Designing a minibinder against Gp6

The target was the Gp6 protein from Clostridia.

Target sequence: MLKELKDKLKVTWNDEDGDLQRSLESGKEYLDGIAGTSLNFETSSFNKELLFEYCRYSYNNAIEYFEENFQRQLIQLQIQNVNLKEEYGENLC

Starting binder sequence: SMEKEVEKIVKKANRVAKEKKSLQAYRKTLVIDGLKLLVRELPNASKEEIRKRAQPMLDEILDSQ

Co-folded model of the target and the binder:
Amino acid sequence: MLKELKDKLKVTWNDEDGDLQRSLESGKEYLDGIAGTSLNFETSSFNKELLFEYCRYSYNNAIEYFEENFQRQLIQLQIQNVNLKEEYGENLC
Amino acid sequence: SMEKEVEKIVKKANRVAKEKKSLQAYRKTLVIDGLKLLVRELPNASKEEIRKRAQPMLDEILDSQ
């Protein structure tokens, strides 16, 4: 995953690998919190691309704008991952 | 009416967001209450249909804000 992120950011040097790895970990924790469950970032291209955008915003010192700029994608993440049975009891399909 | 129920959801989401100073609280309220509304209005719809209909409803709310 770090190699894919570096390719997206066009980072060819290794000096920032620790910072980028921490950004991946922070992004995963943030998105899991938004979704209310643990997400798969390897099998879902939507989840992976959203994680990489989080990391790109972090890398460019723009993380304070991420949540506002990706509101629709964050809502999509929540809609797709909400447990309709658990949130609304047995009266949900 | 459906429009009236959506207005209640938006007012609640705006109030919650202001109290908590949080876009996350805003989105959570919209999604949870919006899905609850759709389940009530479409009692025979599958989970997949409810999710499919929720996205454009919530997108329209965001576009109108």
């Amino acid at each position: 995953m770090l190699k894919e992120l570096k390719d997206k950011l066009k980072v060819t040097w290794n000096d920032e690998d620790g910072d980028l790895q921490r950004s991946l970990e922070s992004g995963k924790e943030y998105l899991d919190g938004i979704a209310g469950t643990s997400l798969n970032f390897e099998t879902s291209s939507f989840n992976k691309e959203l994680l990489f955008e989080y990391c790109r915003y972090s890398y460019n010192n723009a993380i304070e704008y991420f949540e506002e700029n990706f509101q629709r994608q964050l809502i999509q993440l929540q809609i797709q991952n909400v447990n309709l049975k658990e949130e609304y009891g047995e009266n949900l399909c | 009416s459906m429009e009236k129920e959506v207005e209640k959801i938006v007012k609640k989401a705006n109030r919650v967001a202001k109290e908590k100073k949080s876009l996350q609280a805003y989105r959570k309220t919209l999604v949870i209450d919006g899905l609850k509304l759709l389940v009530r209005e479409l009692p025979n719809a599958s989970k997949e249909e409810i999710r499919k209909r929720a996205q454009p409803m919530l997108d329209e709310i965001l576009d109108s804000q």

Every structure and binding outcome here was predicted by computation, and none was measured.

The first candidate, L23H/R51W, appeared severely detrimental to predicted binding. In the starting design, binder L23 lay against target E67 and E68, while binder R51 hydrogen-bonded to the backbone of target I79 and V82 and leaned on I79 and L84. The variant could not be placed reliably on the target. A rigid tryptophan probably could not reproduce arginine's reach to the backbone, although the histidine may also have contributed. The starting design remained the running best.

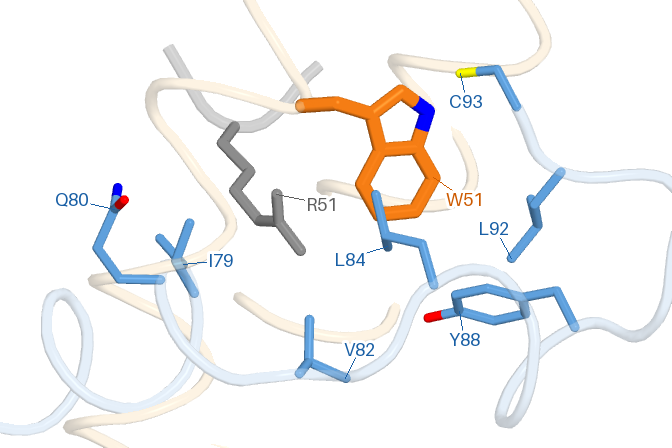
R51W laid onto the starting pose, with the old side chain in gray, the new one in orange and target residues, including I79, V82 and L84, in blue. Only one of the repeated predictions is pictured each time, with dashes for its possible hydrogen bonds; some don't hold up in repeat predictions, and the text doesn't count them.

After Q24V/R51W, the binder was predicted to hold on to the target far more loosely than the running best did. Binder Q24 had touched target I34 and made a backbone hydrogen bond to target E67. Again no dependable binding pose emerged. The recurrence of R51W made the loss of arginine the natural suspect, though it was never tested alone.

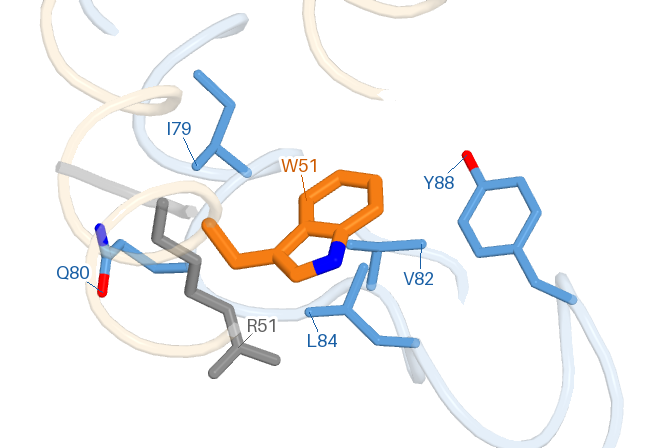
R51W overlaid on the starting pose, near target I79, Q80, V82, L84 and Y88.

Predicted affinity for the K36M/A54Q variant went down sharply. Binder K36 had rested on target Y88, and binder A54 on target I79. Alanine lets a helix approach a neighbouring side chain closely, so the larger, polar glutamine may have crowded that isoleucine. The variant's placement was too uncertain to confirm this.

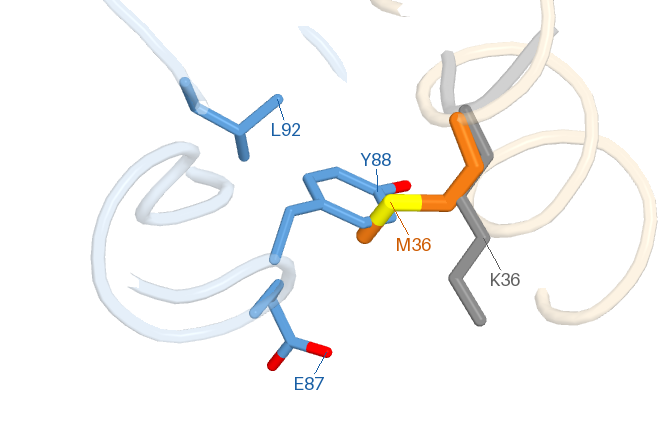
K36M overlaid on the starting pose, near target E87, Y88 and L92.

The computed verdict on R27M/K36R was improved binding. Binder R27 had formed a salt bridge with target E67 and a hydrogen bond with target Q71. Methionine gave these up but stayed against target Q71, L74 and I75. Nearby, binder Q24 traded its backbone hydrogen bond to target E67 for a side-chain bond and packing, and binder Y26 met target Q71. Binder R36 rested on target Y88 as lysine had. A plausible reading was that an uncharged, flexible side chain suited the nonpolar surface of target L74 and I75 better than arginine did. Both mutations entered the running best.

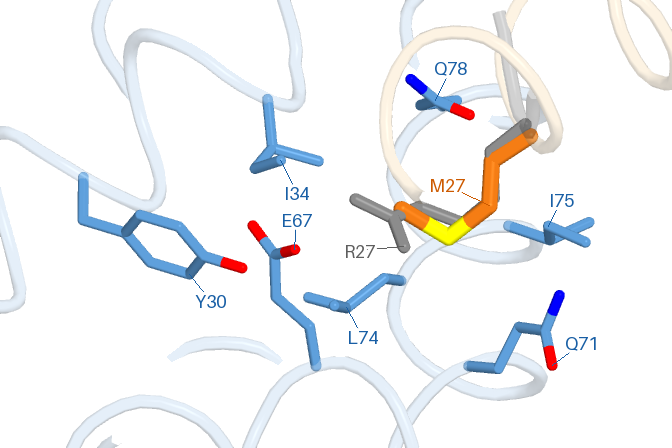
R27M among target residues including E67, Q71, L74 and I75.

For modelled binding to the target, Q24V/V31E was very harmful. Valine could not supply the side-chain hydrogen bond from binder Q24 to target E67. Binder V31 had nestled among target I75, Q78 and I79, where a glutamate would probably pay heavily for shedding water with no positive partner to compensate. Either change could have explained why no trustworthy complex was found.

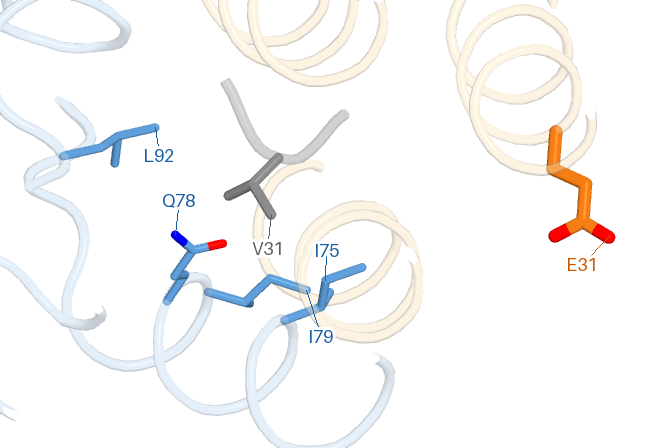
V31E laid onto the earlier design's pose, beside target I75, Q78 and I79.

R51E/A54K appeared strongly detrimental to computed binding, and left the binder without a well-defined position. Binder R51 had donated hydrogen bonds to the backbone of target I79 and V82. Glutamate, being an acceptor like the backbone carbonyls themselves, could not do that job. Lysine meanwhile put a long, charged side chain where binder A54 had fitted against target I79, so both mutations were plausible causes.

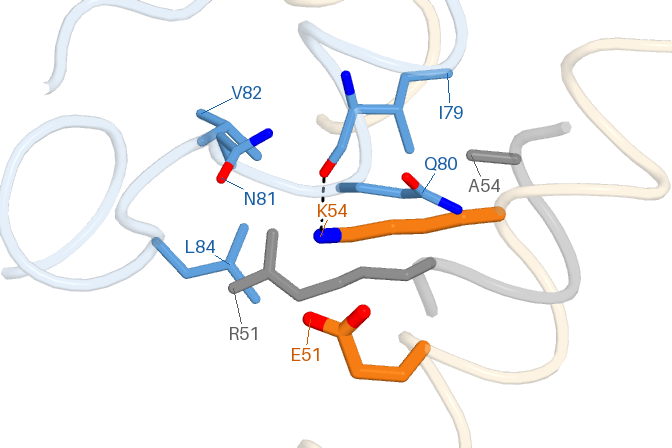
R51E and A54K with target I79, Q80, N81, V82 and L84.

After V39I/Q55R, the binder was expected to grip the target more tightly than the running best did. Binder Q55 had simply lain against target Q76, whereas arginine kept that contact and added a hydrogen bond. Binder V39 had touched target Y88, while isoleucine only grazed target L84. Binder Y26 and L62 lost contact with target Q71. The new hydrogen bond was the most visible explanation, but the pairing left the credit undecided. Both mutations were carried forward.

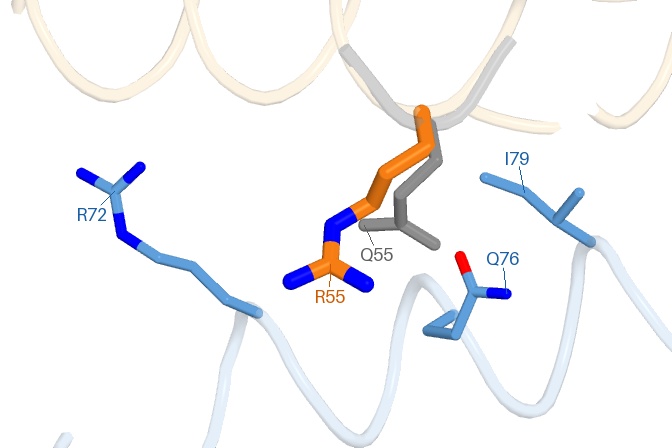
Q55R beside target R72, Q76 and I79.

Predicted affinity for the R55K/D59V variant fell steeply. Binder K55 still touched target Q76 but made no hydrogen bond, so keeping the positive charge did not preserve that interaction. Binder D59 had formed a salt bridge with target R72, which valine merely brushed. Binder L23 gained contact with target Q71, but the polar losses presumably outweighed it.

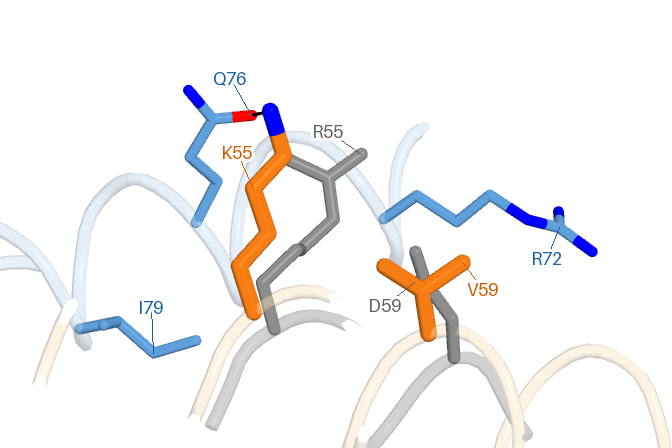
R55K and D59V beside target R72, Q76 and I79.

The computed verdict on L23Q/K47R was much worse binding. Binder L23 had sat against target E67, whereas glutamine only skimmed target E67 and Q71. Binder R47 kept lysine's contact with target L84. Elsewhere, binder Q24 lost its packing against target E67 and binder R51 its packing against target L84, although binder R36 met target Y88. The fit seemed to have loosened at both ends of the interface, and neither mutation could be blamed alone.

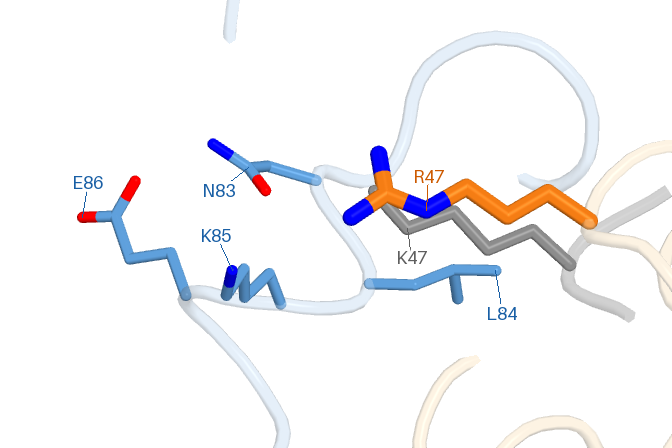
K47R near target N83, L84, K85 and E86.

For predicted binding, K47A/R51E was highly damaging. Alanine removed most of the side chain with which binder K47 had reached target L84, and glutamate again took away the hydrogen-bond donors of binder R51. No reliable pose was obtained, as with every candidate that replaced this arginine. That pattern suggested that its hold on the target backbone anchored the complex.

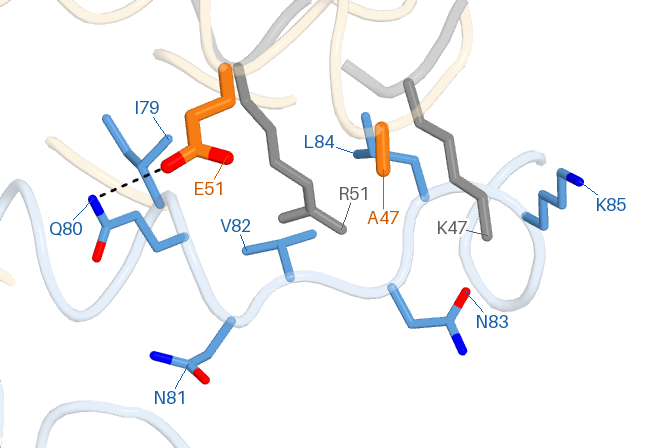
R51E and K47A with target residues including I79, V82 and L84.

I39L/K47T appeared inconsequential for modelled binding. The faint contact of binder I39 with target L84 gave way to a leucine with no consistent partner, while binder T47 touched target L84 as lysine had. Binder position 47 thus seemed to need neither length nor positive charge. The running best was kept unchanged.

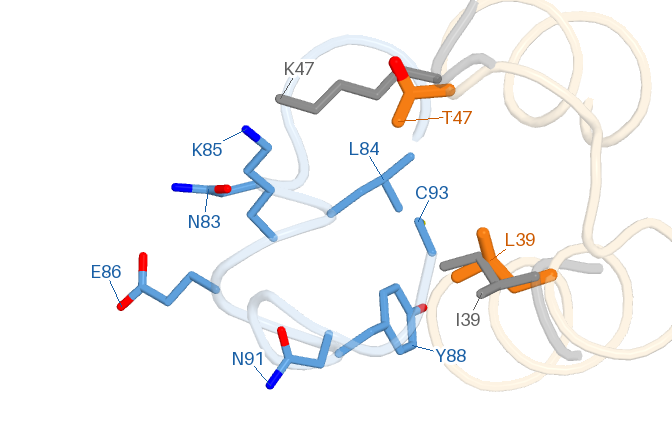
K47T and I39L with target residues including L84, K85 and Y88.

After T29V/K47E, the modelled binder held on more tightly than the running best did. Binder position 29 had no lasting contact with the target as either threonine or valine, and binder E47 rested on target L84 just as lysine had. Binder I32 gained contact with target V82, while binder L62 lost it with target I75. These contacts did not clearly explain the gain. Glutamate might have complemented nearby target K85, though no salt bridge was seen, or valine might have steadied the binder's own fold. This candidate became the running best.

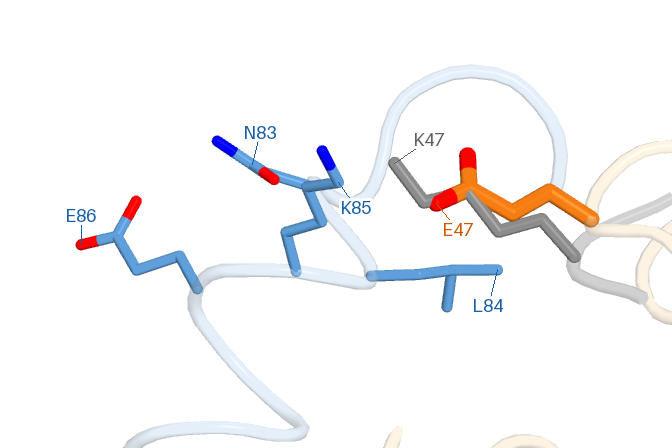
K47E near target N83, L84, K85 and E86.

Predicted affinity for the I39V/D63E variant went down. Binder I39 by then lay against target Y88, and valine did too. Binder E63 retained aspartate's salt bridge with target R72, and binder L62 regained target I75. The contacts therefore offered no clear cause. Even conservative mutations, each changing a side chain by one carbon, could together carry a predicted cost.

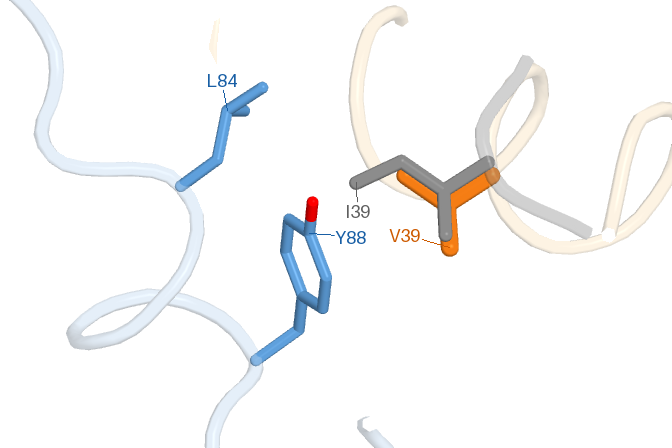
I39V beside target L84 and Y88.

With M27R/L62V in the binder, the predicted verdict was greatly worsened binding. Arginine restored the salt bridge with target E67 and hydrogen-bonded to target Q71 and Q78. However, binder Q24 reverted to a backbone hydrogen bond with target E67, losing its side-chain bond and packing there, and binder V31 lost contact with target I75. Binder L62 had pressed against target R72, while the shorter valine hardly reached target Q71, R72 and I75. The extra polar bonds apparently did not repay the lost packing, though the share due to each mutation was unknown.

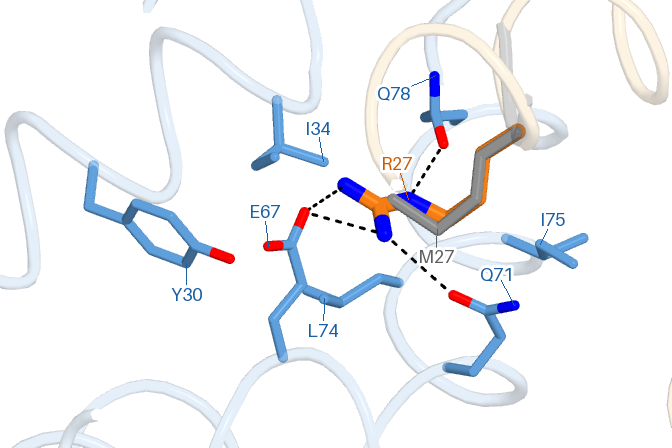
M27R among target residues including E67, Q71, L74, I75 and Q78.

For computed binding to the target, Y26Q/L35Y was very harmful. Binder position 26 only grazed target Q71, both before and after. Binder Y35 kept leucine's contacts with target V82 and L84 and added a hydrogen bond to the backbone of target I79. Yet binder V31, I32 and Q24 lost their packing against target I79, V82 and E67 respectively, even as binder L62 met target I75. The bulky ring may have wedged its helix away from the target.

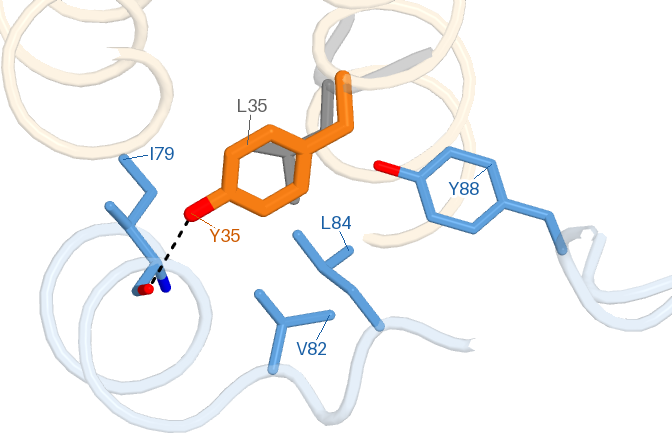
L35Y beside target I79, V82, L84 and Y88.

L23F/I39T appeared severely detrimental to predicted binding. Binder L23 had spanned target E67, E68 and Q71, of which phenylalanine kept only Q71, and threonine lost the contact of binder I39 with target Y88. Binder Q24 let go of target E67, and binder R55 lost its packing against target Q76. New contacts from binder K20, I32 and L62 to target C93, L92 and Q71, respectively, did not compensate. Since a leucine without steady contact had been tolerated at binder position 39, the phenylalanine seemed the likelier cause, although threonine's polarity could also have mattered.

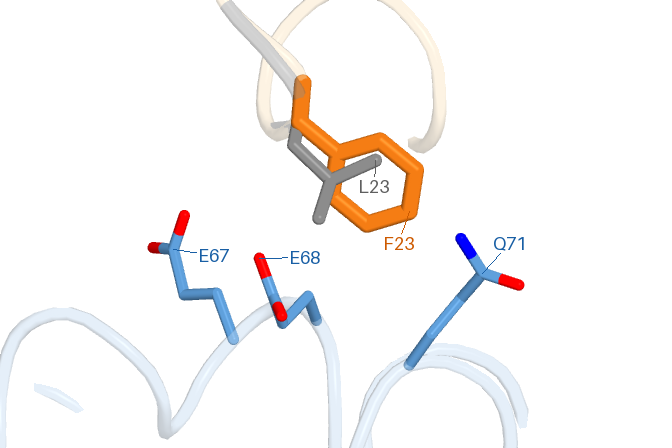
L23F beside target E67, E68 and Q71.

The best design overall carried R27M/T29V/K36R/V39I/K47E/Q55R. It had a confidently modelled interface and was predicted to bind far better than the starting design.

Final binder sequence: SMEKEVEKIVKKANRVAKEKKSLQAYMKVLVIDGLRLLIRELPNASEEEIRKRARPMLDEILDSQ

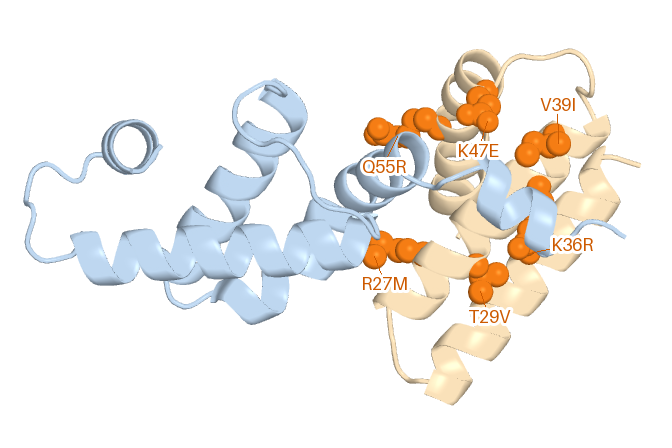
The whole final complex, with the target in pale blue, the binder in pale orange and the side chains that differ from the start as orange spheres.

Taken together, the predictions favored a nonpolar centre, built from the binder's second and third helices, covering target L74, I75, I79, V82 and L84. That meant a flexible methionine at binder position 27, a compact valine at 31, leucine at 35 and a small alanine at 54, supported by the unmutated I32 and L58. Around this centre they favored specific polar partners: binder R51 for the backbone of target I79 and V82, binder R55 for target Q76, binder Q24 for target E67, and binder D59 and D63 for target R72. At the edges they favored aliphatic side chains at binder positions 23, 39 and 62, while binder position 47 accommodated lysine, threonine or, in the best design, glutamate.

Because mutations always came in pairs, each preference remained an inference. Within that limit, the predictions argued most consistently against replacing binder R51. They also discouraged a charge at binder position 31, long side chains at 54, an aromatic ring at 35, polar or aromatic replacements at 23, and any added hydrogen bond that came at the expense of the surrounding packing.